# Fitting a nanobody to a helix-and-loop site on a phosphoesterase

This site on a phosphoesterase from Spirochaetales posed a problem of mixed chemistry. Its helices offered nonpolar side chains, but acidic residues lay among them, and the adjoining loops were largely polar. A binder had to cover the greasy surface without stripping water from polar groups that it could not pair. The binder was a nanobody (VHH), edited in rounds, with each variant made from and compared with the best design so far, called the reference. None of these nanobodies was made or assayed; all structures and binding effects are computed predictions.

Target sequence: MKFFVLSDIHGSYEDLKRCKEIIDSEDGDGVIICGDYLNHGPRNAIPAGYNPGDCAGLLNSFKDKIISVRGNCDSEVDQMLLEFPVLESHTRLYVFGNGTGAQSPNKRTCMVFIHHGHLFDRESLLKNNPAGTVFIQGHTHVPLLEVQEGSLFFNPGSISIPKTETGKTFGVIETVQSGVRMQLRNLENKILKELVFHPANR

Starting nanobody: DVQLVESGGGLVQPGGSLRLSCAASESSFFIGINAWYRQGPGEQRELVAVITSGGYTKYADSVKGRFTISRDNAKNMVYLLMSNLRPEDTAVYYCNRDHHGPWGQGTQVTVSS

Predicted complex (target, then binder):
Amino acid sequence: MKFFVLSDIHGSYEDLKRCKEIIDSEDGDGVIICGDYLNHGPRNAIPAGYNPGDCAGLLNSFKDKIISVRGNCDSEVDQMLLEFPVLESHTRLYVFGNGTGAQSPNKRTCMVFIHHGHLFDRESLLKNNPAGTVFIQGHTHVPLLEVQEGSLFFNPGSISIPKTETGKTFGVIETVQSGVRMQLRNLENKILKELVFHPANR
Amino acid sequence: DVQLVESGGGLVQPGGSLRLSCAASESSFFIGINAWYRQGPGEQRELVAVITSGGYTKYADSVKGRFTISRDNAKNMVYLLMSNLRPEDTAVYYCNRDHHGPWGQGTQVTVSS
């Protein structure tokens, strides 16, 4: 299974369009988006190519592939424009490894806990979820890929409004043997960081 | 800071029409997404219509086909044309970018026979 991971779009149509070109150039099962879809945010500079209407149109054109959560900038206005759910605080995704069907029926590789980052802190996530969980978030506009207490923490950064010299980024999660490969990439589709994570057995 | 002035409300018979106007003290207020809300007596504000800077529009189900949101970039104005008005459209109408404010005083629309 393979998912692209985007976050903190903030209405940047040009950056979203670039990500969509990359997504279309590779076979994948879906796109995880960690919130802040359309509004630039009152404390951010307006990104180049800011066009919330064209962002909404583009996102809606592949809505059936989107796994989504609410960011702090998202409201009923955004939900009226977007044809997929954007007001849920979090969601869970169960991913399955490369077992041949009958050889590994019912065995999942891990649970992925998706949230924006403004409602859940790391301490509460670790206490309330089992070791071997993959946590994916946004909000900070800062890429993150690290293991803590047997769980993986990933932030793809922002595709449009980076807060570090790393620049505009997105992520890829792909199931491998008994784990997941996590990648941070830039908008030139170059891999900036990679980690293979093997969750503890169920 | 930004001042919002809604106008064009009034008393109208069922089936009638009104055109609401929204002006803001800052021309940059209408960059991006703009919306009309309404609030009936004792009710919460509800989202009625949305327009983007590129002209894409969406409507609440209760007003689809009857209301039209539009904008005039030269005048820095957002409008709500309400047609075929019903008694349940009676409310104070507000314009905004989202539900977080700032809010104007609104404009009263009363639909009664």

Residues are numbered sequentially along each chain, not by an antibody scheme.

In the starting model, target Val77, Met80 and Leu81 formed a nonpolar helical patch, covered by nanobody Ile33 in CDR1, Leu47 in the framework, and Val50, Thr52, Tyr56 and Lys58 in CDR2. Around it, binder Ile31 lay against target Tyr50, and binder His99 in CDR3 met target Ser75.

## The helical patch and its borders

Round 1 combined Val50Lys in CDR2 with Asp98Thr in CDR3, and the variant was predicted to bind far more weakly than the starting reference. Binder Val50 had nestled against target Val77, Met80 and Leu81, while Asp98 had only grazed target Asn39, Ser75 and Val77. The variant could not be placed reliably on the target, so its contacts were unknown. Burying a charged amine among nonpolar side chains was a likely cost, although the two edits were not separated.

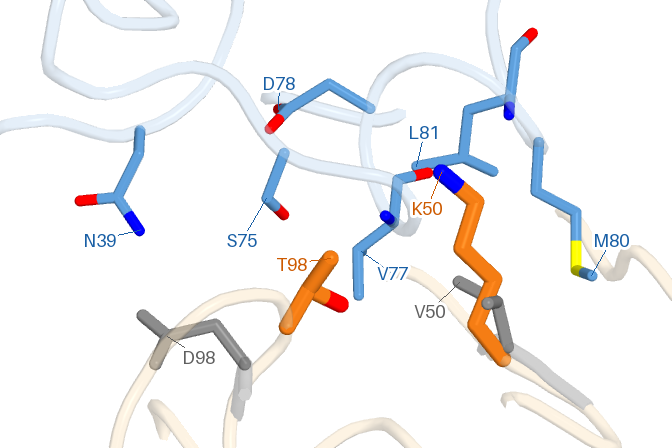
Val50Lys and Asp98Thr are laid onto the earlier pose near target Asn39, Val77, Met80 and Leu81, with old side chains gray, new ones orange and target residues blue. Throughout, dashed lines are the polar contacts of just the one model drawn; the text goes by what most predictions agree on, which may be fewer bonds.

Round 2 made Thr52Gln and Lys58Trp, both in CDR2, and the prediction was for weaker binding. Binder Thr52 had rested on target Gly53 and Leu81. Binder Lys58 had lain across target Met80 and Leu81 and formed a salt bridge with target Glu83, a double role suited to a hydrocarbon chain with a charged tip. No dependable pose emerged for the variant. Tryptophan could not have kept the salt bridge, and either larger side chain may have crowded the patch.

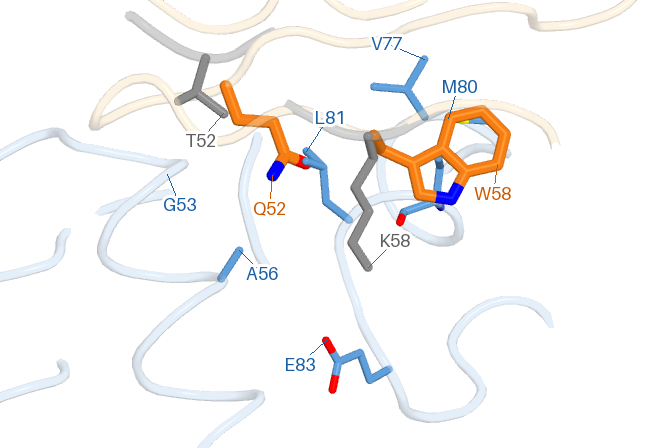
Thr52Gln and Lys58Trp are overlaid on the earlier pose beside target Gly53, Met80, Leu81 and Glu83.

With Asp98Lys alone, the nanobody of round 3 was predicted to bind more weakly. The aspartate had made only glancing contact with target Asn39, Ser75 and Val77, and the lysine variant's placement was uncertain. With so little contact to lose, the penalty may have come from lysine's length or positive charge.

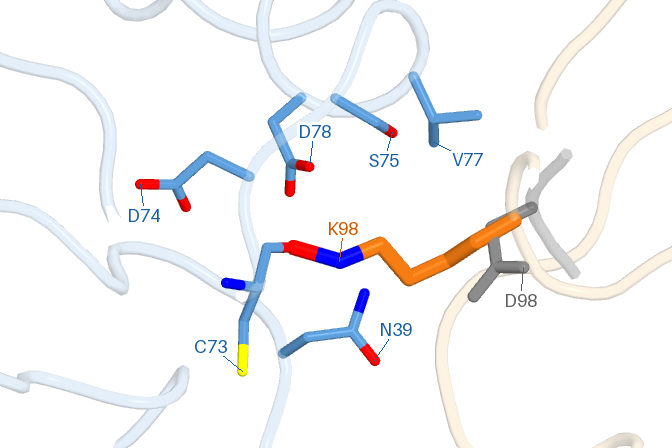
Asp98Lys is shown with target Asn39, Ser75, Val77 and Asp78.

Round 4 paired Val50Leu with Tyr59Phe in CDR2, giving a variant predicted to bind more weakly. Binder Val50 had sat squarely on the helical patch, whereas Tyr59 had just brushed target Met80. The new complex was too uncertain to read. Leucine preserved the nonpolar character, so the space at position 50 may have suited only a compact side chain, but loss of the tyrosine hydroxyl could also have contributed.

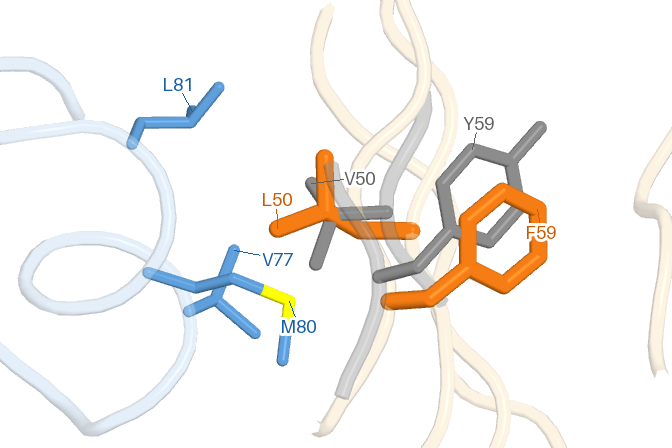
Val50Leu and Tyr59Phe appear with target Val77, Met80 and Leu81.

In round 5, Ile33Arg in CDR1 led to much weaker predicted binding. Binder Ile33 had fitted among target Leu38, Pro52, Val77 and Leu81, and the arginine variant found no convincing position on the target. None of those side chains could compensate a buried charge, which probably made this a poor setting for a guanidinium group.

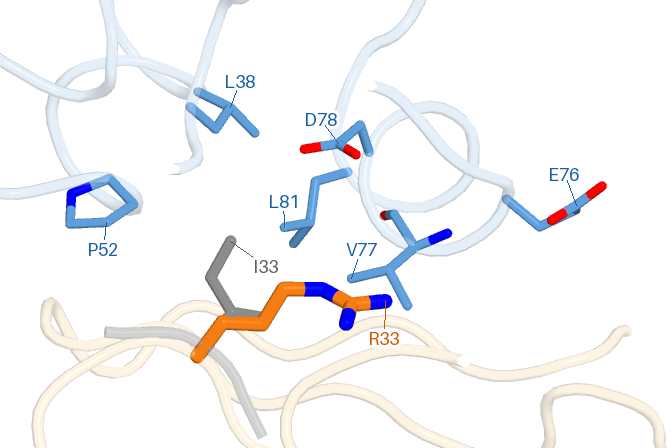
Ile33Arg is laid onto the earlier pose among target Leu38, Pro52, Val77 and Leu81.

Round 6 introduced Tyr56Ser and Lys58Glu in CDR2, and this nanobody was predicted to bind far more weakly. Its pose was unresolved, leaving only the old contacts as evidence. Serine removed the ring that had leaned on target Leu81, and glutamate put a negative charge where lysine had paired with target Glu83. Lost packing, charge repulsion or both could have been responsible.

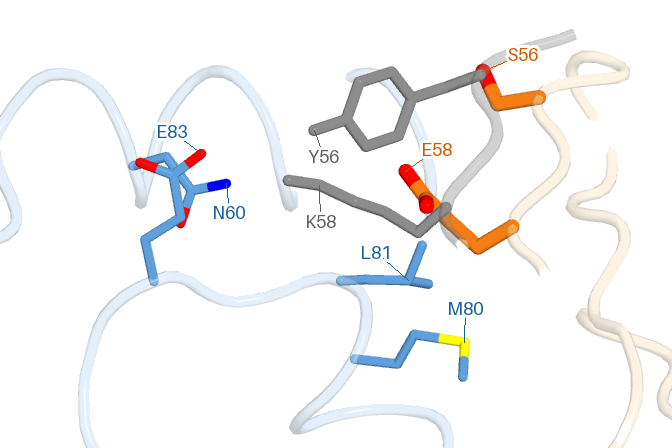
Tyr56Ser and Lys58Glu are drawn with target Met80, Leu81 and Glu83.

Thr52Asn and Tyr56Trp followed in round 7, and binding was predicted to be much weaker. Both original binder residues had touched target Leu81, and Thr52 had also met target Gly53. No trustworthy model showed what replaced these contacts. Asparagine lacks threonine's methyl group and tryptophan needs more room than tyrosine, so either might have spoiled the fit. The starting nanobody remained the reference.

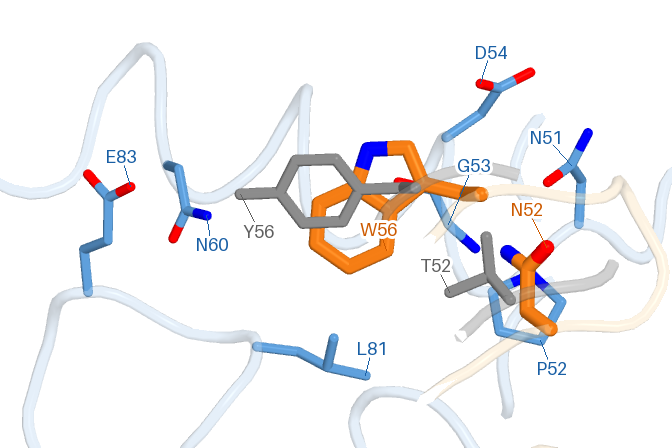
Thr52Asn and Tyr56Trp are shown near target Pro52, Gly53 and Leu81.

## The rims at target Gly53 and Asn39

Round 8 made the single CDR2 edit Ser53Asp, and the variant was predicted to bind far more tightly. The serine had had no consistent contact with the target. Binder Asp53 settled against target Pro52 and hydrogen-bonded to the backbone of target Gly53. These residues begin a helix, where backbone NH groups often lack partners and a carboxylate is welcome, which plausibly explained the gain. Elsewhere, binder His100 in CDR3 acquired a hydrogen bond to the backbone of target Cys73. This variant became the reference.

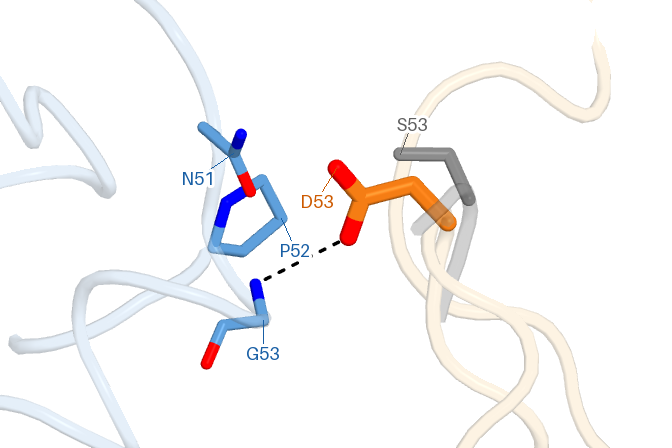
Ser53Asp is shown beside target Asn51, Pro52 and Gly53.

Asp98Ser, in round 9, left predicted binding about the same. In the new reference, binder Asp98 had hydrogen-bonded to target Asn39 and Ser75 and touched Val77, but it had also sat near the like charge of target Asp78. Serine merely skimmed Asn39, and binder His100 lost its contact with that residue and its hydrogen bond to target Cys73. Relief of repulsion may have offset these losses. The edit was not kept.

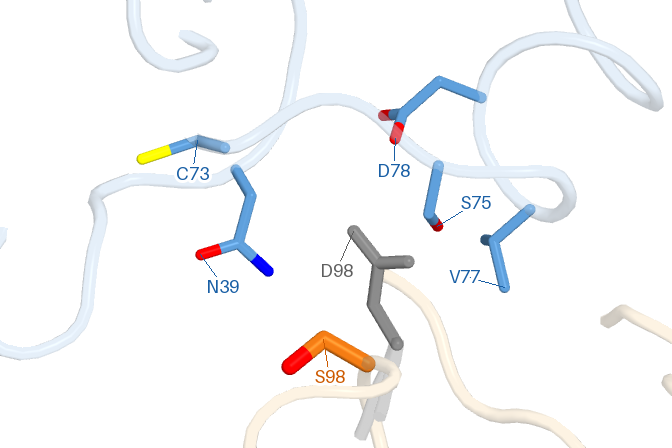
Asp98Ser appears with target Asn39, Cys73, Ser75, Val77 and Asp78.

Round 10 brought Gly54Asn in CDR2, and the nanobody was predicted to bind more tightly. Where glycine had made no lasting contact, binder Asn54 lay against target Gly53 and hydrogen-bonded to target Asp54. Neighboring binder Asp53 also gained contact with target Asn51. A neutral amide can donate a hydrogen bond to a carboxylate, which likely suited this acidic spot. The edit joined Ser53Asp in the reference.

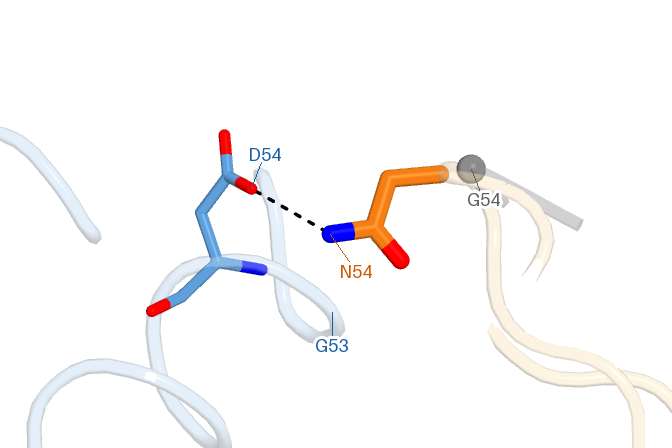
Binder edit Gly54Asn is drawn with target Gly53 and Asp54.

Round 11 coupled Asn54Asp in CDR2 with Arg97Phe in CDR3, and the result was predicted to bind far more weakly. The hydrogen bond to target Asp54 gave way to a close approach of negative charges. Binder Asp53 lost its contact with target Asn51 and its bond to the target Gly53 backbone, and binder Asp98 came away from target Val77. Binder Arg97 had lightly touched target Asn39 and His40, whereas phenylalanine found no stable partner. Repulsion was the most evident explanation, though Arg97Phe may have shared the blame.

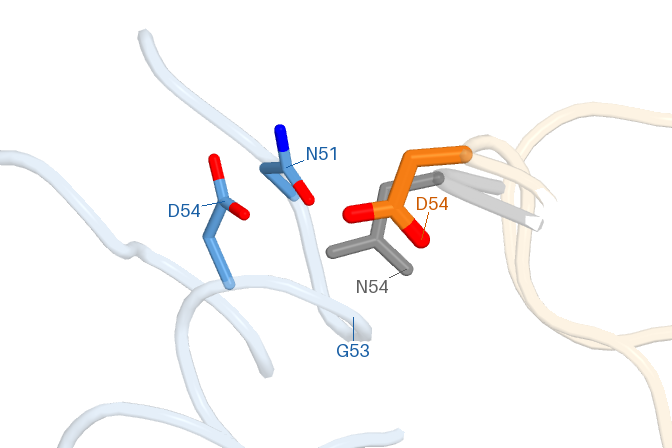
Binder edit Asn54Asp is shown with target Asn51, Gly53 and Asp54.

In round 12, Phe29Tyr in CDR1 and Tyr56Ile in CDR2 together gave tighter predicted binding. Binder position 29 made no regular contact with the target before or after. Binder Tyr56 by then only brushed target Gly53, and isoleucine made similarly faint contact with target Gly53 and Leu81, while binder Asp98 lost its hydrogen bond to target Ser75. These contacts did not explain the improvement, and neither edit could be credited alone. Both were carried forward.

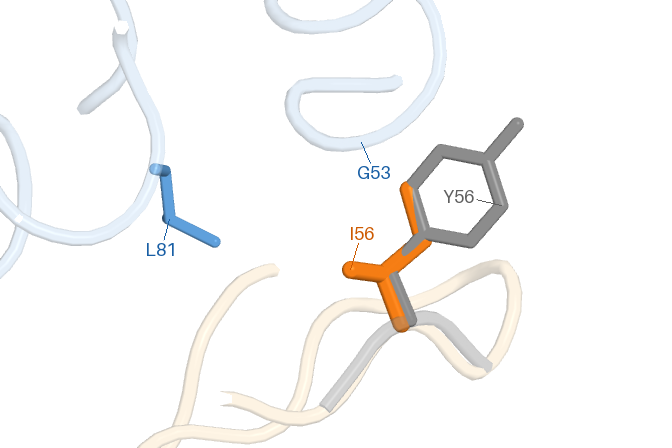
Tyr56Ile appears beside target Gly53 and Leu81.

The Asp53Tyr variant of round 13 was predicted to bind much more weakly than this reference. Binder Asp53 had fitted against target Asn51 and Pro52 while bonding to the backbone of target Gly53. Tyrosine held none of these contacts, and closer packing of binder Ile56 on target Gly53 evidently did not compensate. Since serine had also fared much worse here, the helix end seemed to prefer a short carboxylate to a hydroxyl on either a small or a bulky side chain.

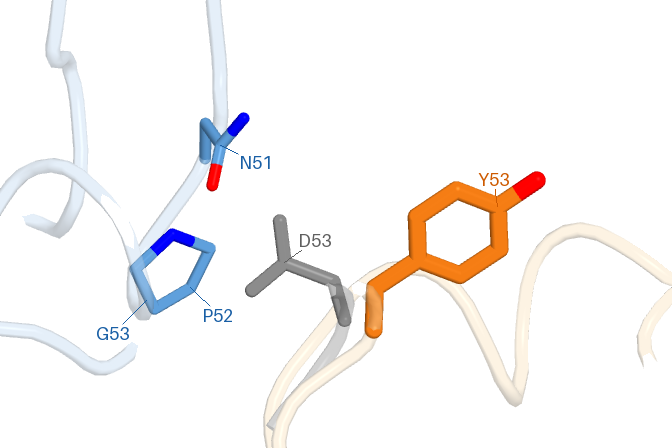
Asp53Tyr is drawn with target Asn51, Pro52 and Gly53.

## CDR3 and the target loops

Round 14 applied Asp98Ser to the current reference, and predicted binding was essentially unchanged. Aspartate and serine alike made only marginal contact with target Asn39. As in round 9, the carboxylate appeared dispensable, but replacing it brought no advantage, and the reference kept Asp98.

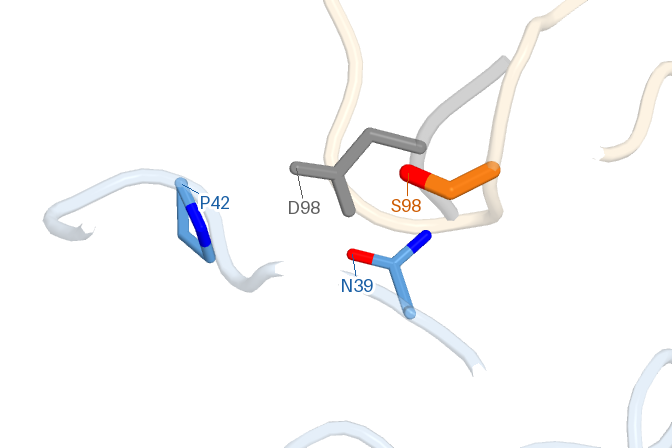
Asp98Ser is shown with target Asn39 and Pro42.

With Gly101Glu in round 15, the nanobody was predicted to bind about as tightly as before. Neither residue engaged the target consistently, so the added charge probably stayed in solvent. The edit was not adopted.

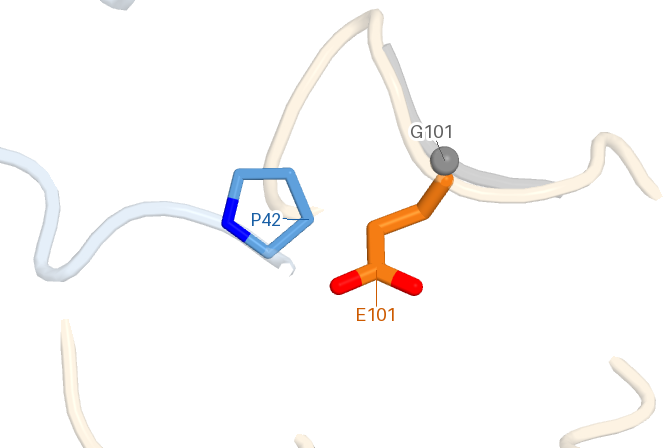
Gly101Glu appears with target Pro42.

Round 16 made Asp98Arg, which was predicted to weaken binding greatly. The aspartate had grazed target Asn39, and arginine grazed both Asn39 and Cys73, a difference too small to explain the loss. Taken with the lysine and serine results, it suggested that binder position 98 tolerated a small side chain but not a long cationic one. The reference stood.

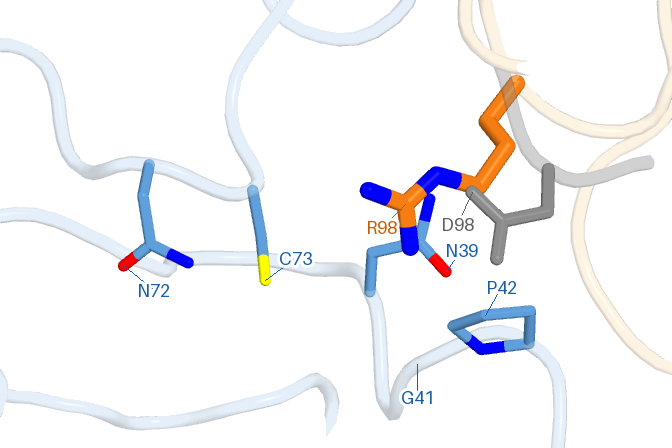
Asp98Arg is drawn with target Asn39, Pro42, Asn72 and Cys73.

## The whole interface

The best design was the reference from round 12, carrying Phe29Tyr, Ser53Asp, Gly54Asn and Tyr56Ile. It was predicted to bind far more tightly than the starting nanobody, and its interface was modelled with confidence.

Final nanobody: DVQLVESGGGLVQPGGSLRLSCAASESSYFIGINAWYRQGPGEQRELVAVITDNGITKYADSVKGRFTISRDNAKNMVYLLMSNLRPEDTAVYYCNRDHHGPWGQGTQVTVSS

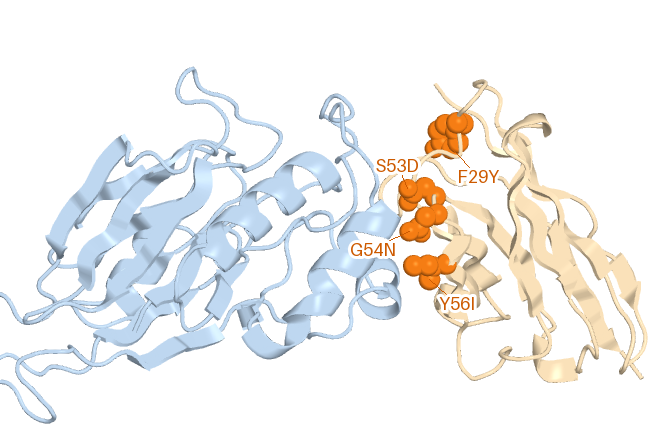
The final complex is shown with the target pale blue, the nanobody pale orange and the side chains that differ from the start as orange spheres.

The predictions favored a nonpolar center. Binder Ile33, Leu47 and Val50 together covered target Leu38, Pro52, Val77, Met80 and Leu81, while binder Ile31 met target Ile46 and Tyr50. Binder Thr52 and Lys58 flanked this center, and every variant replacing them fared worse, though always with a second edit present. In the final model Lys58 rested on target Met80 without its original salt bridge.

At the rim, the predictions favored short polar side chains matched to particular partners: aspartate at binder position 53 for the backbone of target Gly53, and a neutral hydrogen-bond donor, asparagine, at position 54 for target Asp54. Binder Tyr29 and Ile56 were favored as a pair, for reasons the contacts left open. In CDR3, His99 and His100 lay against target Ser75 and Cys73, and position 98 accepted either aspartate or serine.

The changes to avoid, by these predictions, were positive charge in the nonpolar center, tyrosine at binder position 53, and lysine or arginine at position 98. Paired edits also cautioned, less certainly, against enlarging binder positions 50 and 52 and against placing acidic side chains opposite target Asp54 or Glu83.